# Mutating an antibody Fv against a DUF2958 protein

The target was a DUF2958 domain-containing protein from Nitrososphaerota.

Target sequence: MENIPKLYETEQTKAQDKIIYQKYEISAIGFYWLIAELDRKTNTAFGYANLHDDFNAEWGYISIEELLDNGAQLVQDWKPCKFNEAMNMIKENKA

Starting Fv, numbered sequentially along each chain: VH: QVQLVESGPALVKPTQTLTLTCSFSGFSLSTSGVLISWIRQPPGKALEWLALISSGDKKNYSSSLKTRLTISKDTSKSQVVLTMTNMDPVDTATYYCARWDVGTFDLRLAFGLWGRGTLVTVSS VL: QPVLTQPPSASGTPGQRVTISCSGSSSNLVLYGVSWYQQVPGTAPKLLIYGKNTRASGVPDRFSGSKSATSASLAISGLQSEDEADYYCAASEVSDTLEVVFGGGTKLTVL

Predicted structure:
Amino acid sequence: MENIPKLYETEQTKAQDKIIYQKYEISAIGFYWLIAELDRKTNTAFGYANLHDDFNAEWGYISIEELLDNGAQLVQDWKPCKFNEAMNMIKENKA
Amino acid sequence: QVQLVESGPALVKPTQTLTLTCSFSGFSLSTSGVLISWIRQPPGKALEWLALISSGDKKNYSSSLKTRLTISKDTSKSQVVLTMTNMDPVDTATYYCARWDVGTFDLRLAFGLWGRGTLVTVSS
Amino acid sequence: QPVLTQPPSASGTPGQRVTISCSGSSSNLVLYGVSWYQQVPGTAPKLLIYGKNTRASGVPDRFSGSKSATSASLAISGLQSEDEADYYCAASEVSDTLEVVFGGGTKLTVL
């Protein structure tokens, strides 16, 4: 188990520098979520949601239970990295 | 006003190819999380999902019908098109287009908006 | 292809509570993205419930839903004559592809 920050613990960190500890996806429709903070008691995360639309993607609060309930899968080989690095890797894989 | 309208009604002969167009207004396919789907219902029978297409052009098809189905979009015309090959009398049904809505932080994988439906009759 | 099973019919009298079940034909079928629809004969389906128990806009609070990993249920309390309709569940099977499946439908009769 990685030590993922609790909710609000990265509030002073700029978005590009936040560490992304988990990625969830529904790859069949191109949806993904990048998780920076997690409350394990409520299973509520703070992260970046992209519903196959880079223009409308945004940061917010994410229910992990809701993701799993709709068929999102945790990416098994994800290595924690800064948000900017995660976005560069995702863009390069699309290219 | 947000709506979907299917083309038709249509009368096709067995073996012919059906082409249906879903025209929509009041929203754009470039809106995040929007997916358009086709669903049919034979007279007196259950709903049957056929296909869906995302704004990012991801396509998914019913496994039992996938060799007969093609879904595509024309964003400039606000249209989604379904093509179904080798039509048979058992394919007679009302065909619906529907919008599968998702919220960025309230994931709603459900058909919240339906067209009126169009009757497709397959007979010789 | 996965199959969702619903009872073909259900009935009740005004004021009663009725439940309609929805389950996979296989004990291993996990239901994702469960939603419920009402269809009055001659009309298009209308979304009632999605998620665990979220009502669509304009749906009375006497409609509610529940789900587990492999089954779902729609409940209608305070049954009224206008509730007489066909009811469908839908769910997704998700892998490298996504497939949506509807249940066989339940004809609800209000006696």

All structures and binding outcomes here were computed predictions, not measurements.

## 1. VH N60G/L107F

The prediction was that VH N60G/L107F might render the Fv far less potent at binding than the starting design. VH Asn60 had hydrogen-bonded to the target's Ala28 backbone, while VH Leu107 had nestled among target Trp33, Glu66, Leu67 and Asn70. The mutant could not be placed reliably. Glycine lacks the amide, and phenylalanine may have crowded the leucine's site, so either could have been responsible.

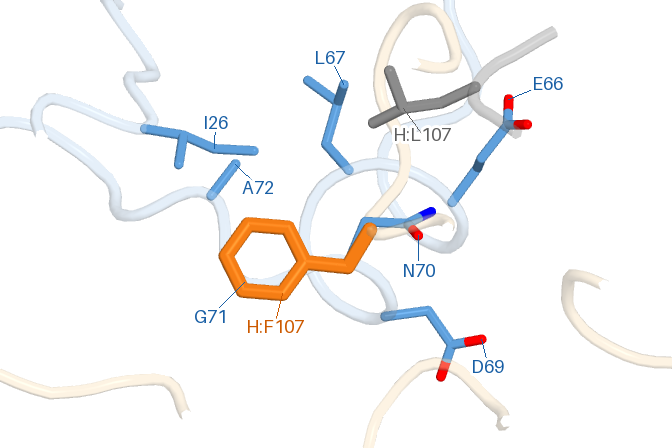
VH L107F overlaid on the earlier pose near target Glu66, Leu67 and Asn70, with the old side chain gray, the new one orange and the target blue. In every panel, a dashed line is a polar contact in that particular model; the text goes by what most predictions agree on, which may be fewer bonds.

## 2. VH L52R/F105Y

VH L52R/F105Y appeared highly detrimental to predicted binding. VH Leu52 had grazed target Ile29, and VH Phe105 had lain across target Ala49 and the strand from Glu58 to Ile62. No trustworthy pose emerged. A charge beside isoleucine or a hydroxyl pressed against the strand could each have been costly to bury.

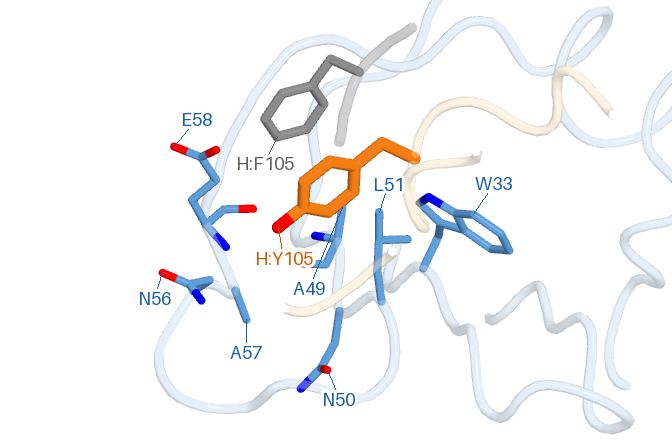
VH F105Y superposed on the earlier pose, near target Trp33, Ala49 and Glu58.

## 3. VL Y32N/T97V

The model said VL Y32N/T97V weakened the interface. VL Tyr32 had rested against target Asn70 and Gly71, whereas asparagine hydrogen-bonded to target Asp69, and VL Val30 picked up the glycine contact. VL residue 97 only brushed target Ala28 either way. The new bond may not have repaid the loss of the ring.

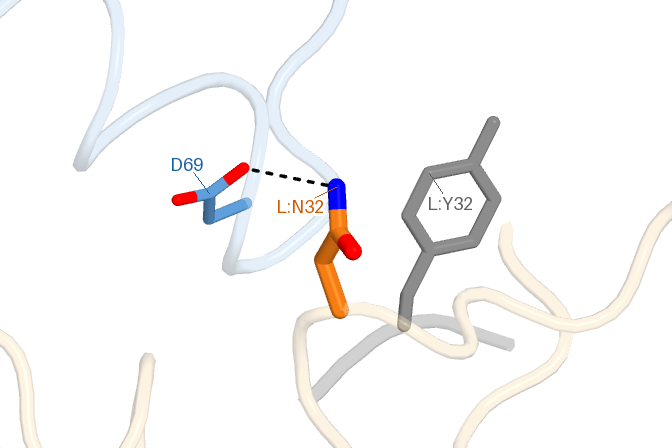
VL Y32N beside target Asp69, with the old binder laid onto the new pose.

## 4. VH V102S/F105L

Relative to the running best, VH V102S/F105L made the Fv a better predicted binder, and both mutations were kept. VH Ser102 gave up valine's packing against target Phe31 and Leu51, just grazing the latter. VH Leu105 covered only target Glu58 and Gly60, while VH Thr104 reached target Ala49. A smaller footprint hardly explained the gain, though the loop may have settled more comfortably.

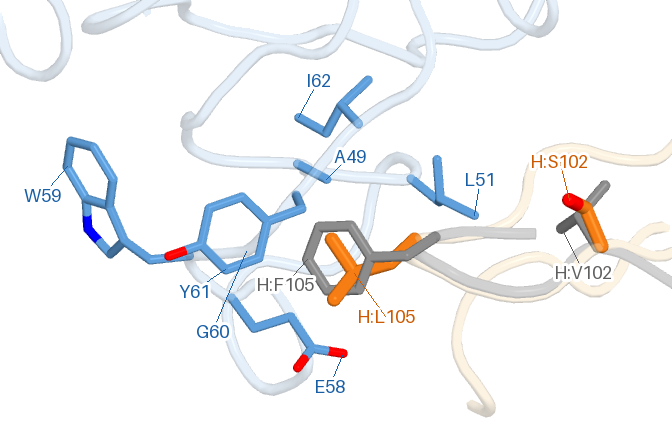
VH V102S/F105L with target Ala49, Leu51 and Glu58 through Ile62.

## 5. VH D106H and VL T97N

Modelling suggested that VH D106H with VL T97N might leave the Fv a far less potent binder than the running best. Before and after, VH residue 106 skimmed target Glu66 and VL residue 97 skimmed target Ala28. VH Thr104 lost its contact with target Ala49, but that seemed too little to account for the drop.

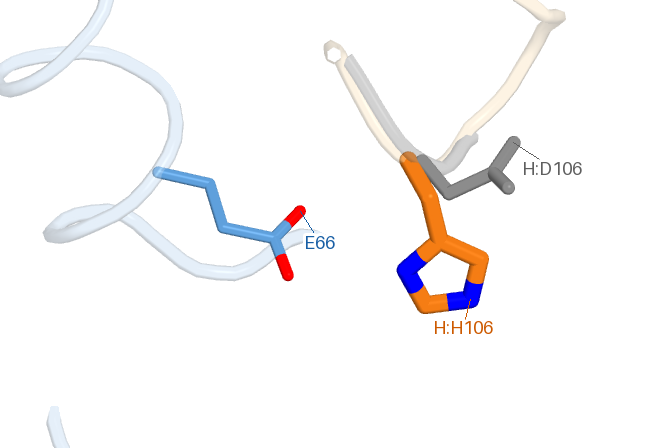
VH D106H next to target Glu66.

## 6. VH D106H and VL Y32K/S92L

VH D106H with VL Y32K/S92L appeared beneficial to computed binding, and this mutant became the running best. VL Lys32 traded tyrosine's packing against target Asn70 for Asp69, kept Gly71, and hydrogen-bonded to the target's Leu68 backbone. VL Leu92 just reached target Asn70, and VH His106 stayed at the edge of target Glu66.

Adding a positive charge and removing a negative one plausibly suited this acidic helix. Since VH D106H was tolerated here, suspicion for the previous result shifted toward VL T97N.

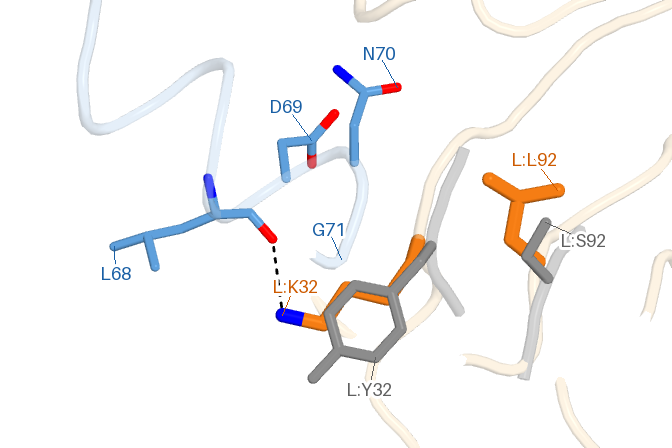
VL Y32K/S92L with target Leu68, Asp69, Asn70 and Gly71.

## 7. VH L35F/G56N and VL T97N

According to the model, VH L35F/G56N with VL T97N greatly weakened the interface. VH Phe35 met target Phe31 instead of Ile29, VH Asn56 gained a hydrogen bond to the target's His52 backbone, and VL Val94 left target Gly71. Uncovering the isoleucine may have mattered. VL Asn97 still scarcely reached target Ala28, but had now accompanied two steep falls.

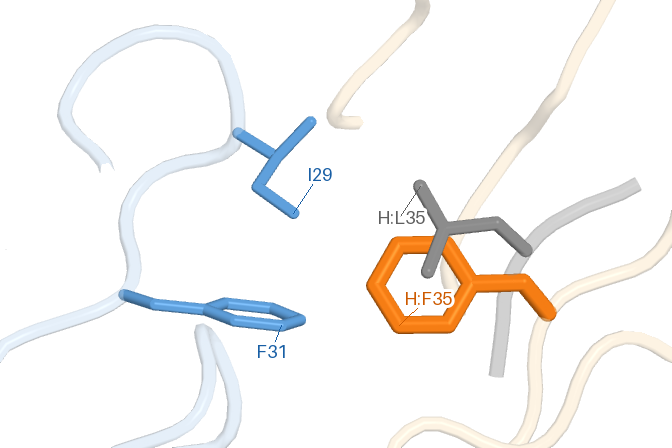
VH L35F with target Ile29 and Phe31.

## 8. VH S54N/S102P and VL L29K

Against the running best, VH S54N/S102P with VL L29K gave a better predicted binder, and all three were carried forward. Where serine had hardly engaged, VH Asn54 hydrogen-bonded to the target's Ile29 backbone and leaned on its His52. VH Pro102 added target Leu51 to the Phe31 contact that serine had by then acquired, perhaps also stiffening CDR-H3.

VL Lys29 made no lasting contact. VH Gly33 gained a backbone hydrogen bond to target Asp53 as VH Ser32 lost its packing there.

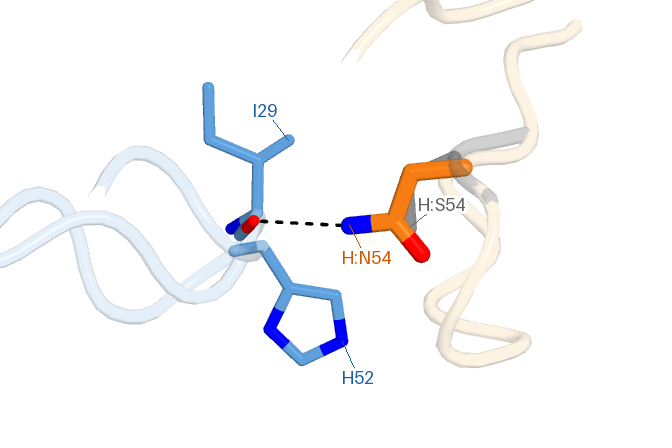
VH S54N with target Ile29 and His52.

## 9. VH L35F/K58R and VL L31A

The calculation indicated that VH L35F/K58R with VL L31A might render the Fv much less potent at binding than the running best. VH Leu35 and Lys58 had both pressed against target Ile29, while VL Leu31 had only brushed target Asp69. The mutant's pose was too uncertain to read, but another large loss involving VH L35F suggested that a ring fitted poorly there.

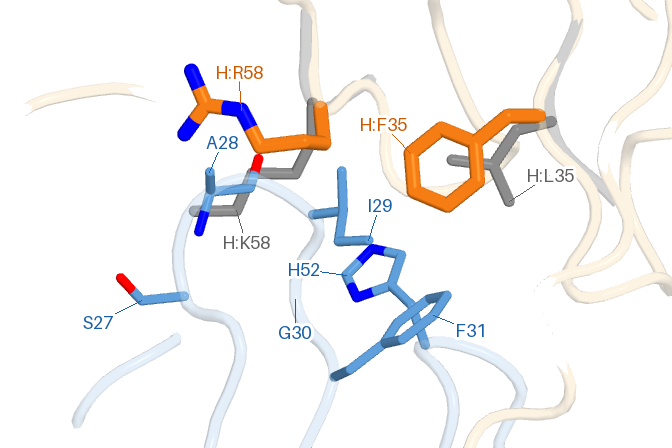
VH L35F/K58R overlaid on the earlier pose, near target Ile29, Phe31 and His52.

## 10. VH G103A/L107I/L109Y

VH G103A/L107I/L109Y looked severely detrimental to modelled binding. VH Leu107 had contacted target Trp33, Leu51, Glu66, Leu67 and Asn70. Isoleucine reached only target Phe31 and Leu51 and lost the backbone hydrogen bond to Glu66. VH Tyr109 kept target Asn70 and added Ile26, while VH Ala103 remained marginal. Beta branching or the neighbouring bulk may have pried the loop off the helix.

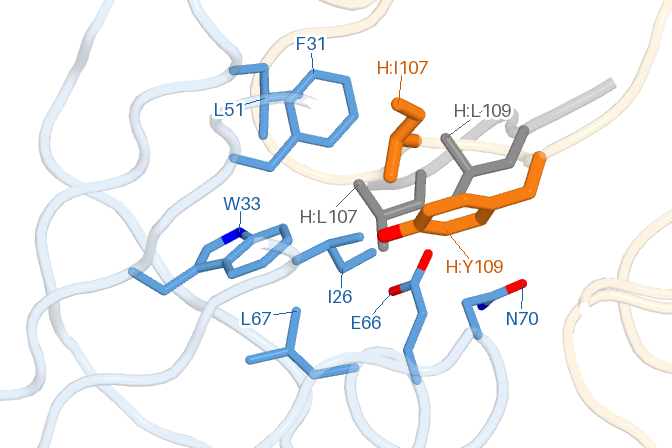
VH L107I/L109Y among target Ile26, Phe31, Trp33, Leu51, Glu66 and Asn70.

## 11. VH G33L/N60G and VL L98G

In the model, VH G33L/N60G with VL L98G sharply weakened the interface. VH Leu33 packed against target Leu51, Asp53 and Asn56 but lost glycine's backbone bond to the aspartate. VH Gly60 let go of target Ala28, and VL Gly98 retained only glancing contacts. Target Ile29 lost its packing with VL Leu98 and VH Leu35, and its bond to VH Asn54, so the hold on that loop had probably loosened.

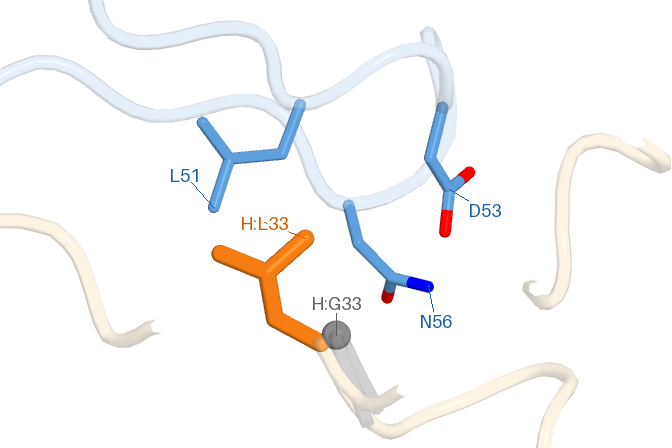
VH G33L near target Leu51, Asp53 and Asn56, with the old binder laid onto the new pose.

## 12. VL K32P/K52Q/L98Y

Compared with the running best, VL K32P/K52Q/L98Y made a far poorer predicted binder. VL Lys52 had formed salt bridges with target Glu65 and Asp69, and glutamine merely hydrogen-bonded to the latter. VL Pro32 added packing against target Asn70, and VL Tyr98 spread over target Ile26, Ala28 and Ile29, but VH Asn60 lost its hydrogen bond. Removing lysines beside the acidic helix may have outweighed the extra packing.

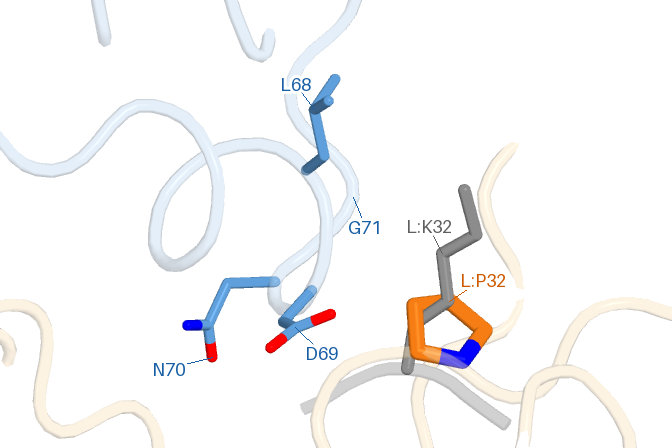
VL K32P alongside target Leu68 through Gly71.

## 13. VH L52E/N54I/S55Y

VH L52E/N54I/S55Y was expected to leave the Fv less potent at binding than the running best. VH Ile54 lay against target Phe31 and His52 but could not replace asparagine's bond to the Ile29 backbone. VH Tyr55 made a backbone hydrogen bond to target His52. VH Glu52 brushed target Ile29, from which VH Leu35 withdrew. Poorer engagement of that isoleucine was again a plausible cause.

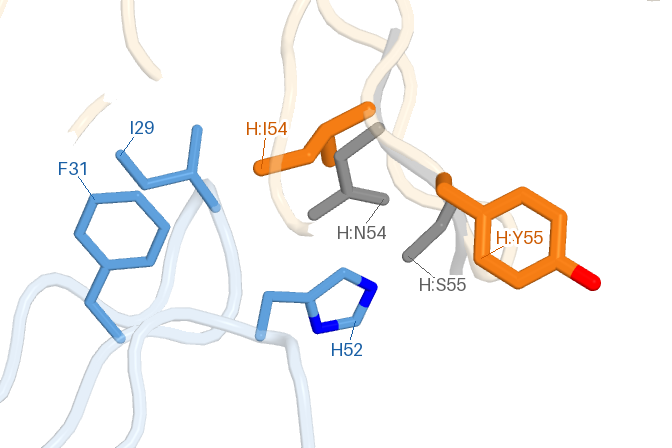
VH N54I/S55Y with target Ile29, Phe31 and His52.

## 14. VH G33R and VL L31K

VH G33R with VL L31K appeared strongly detrimental to predicted binding. VH Arg33 swapped glycine's backbone bond to target Asp53 for a salt bridge, and VL Lys31 closed on target Asp69. However, VH Asn54 left target His52, and VH Leu107 lost target Trp33 and its bond to Glu66. The charges were complementary, but accommodating them may have unseated more valuable contacts.

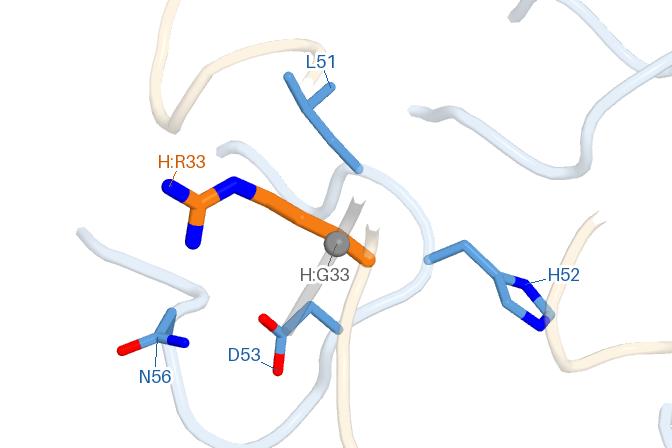
VH G33R with target Leu51, His52, Asp53 and Asn56.

## 15. VH T104I/L109V and VL L98I

The model said VH T104I/L109V with VL L98I left the interface about as strong, and the running best stood. VH Ile104 kept target Asn56 but lost threonine's packing and hydrogen bond with Glu58. VH Val109 still met target Asn70, and VL Ile98 held target Ile29 while adding Ala28. VH Trp100 also reached target Ile29, so gains and losses may have cancelled.

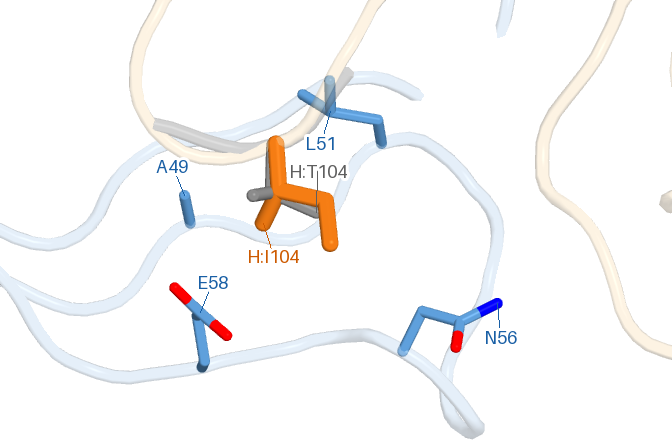
VH T104I near target Ala49, Leu51, Asn56 and Glu58.

## The final design and what the target favored

Mutant 8 was the overall best, with a confidently modelled interface and far better predicted binding than the start. It carried VH S54N/V102P/F105L/D106H and VL L29K/Y32K/S92L.

Final sequence: VH: QVQLVESGPALVKPTQTLTLTCSFSGFSLSTSGVLISWIRQPPGKALEWLALINSGDKKNYSSSLKTRLTISKDTSKSQVVLTMTNMDPVDTATYYCARWDPGTLHLRLAFGLWGRGTLVTVSS VL: QPVLTQPPSASGTPGQRVTISCSGSSSNKVLKGVSWYQQVPGTAPKLLIYGKNTRASGVPDRFSGSKSATSASLAISGLQSEDEADYYCAALEVSDTLEVVFGGGTKLTVL

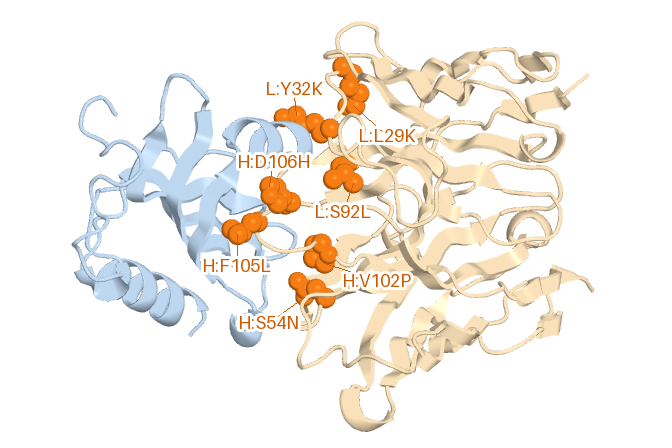
The final complex, with the target pale blue, the binder pale orange and side chains that differ from the start as orange spheres.

Since no mutation was tested alone, the preferences at each position remained inferences. Around target Ala28 and Ile29, the predictions favored asparagines at VH 54 and 60 to bond with the backbone, with packing from VH Leu35, VH Lys58 and leucine or isoleucine at VL 98. Near target Asp53, they favored glycine at VH 33.

In CDR-H3 they favored modest nonpolar side chains: VH Pro102 against target Phe31 and Leu51, VH Leu105 on the strand, VH Leu107 between target Trp33 and the helix, and leucine or valine at VH 109. Along that acidic helix, they preferred lysines at VL 32 and 52.

The changes to avoid, by these predictions, were aromatics at VH 35, 107 or 109, beta branching at VH 107, bulk at VH 33, charge at VH 52, asparagine at VL 97 and glycine at VH 60. New contacts generally did not compensate for loosening the hold on target Ile29 or unseating VH Leu107.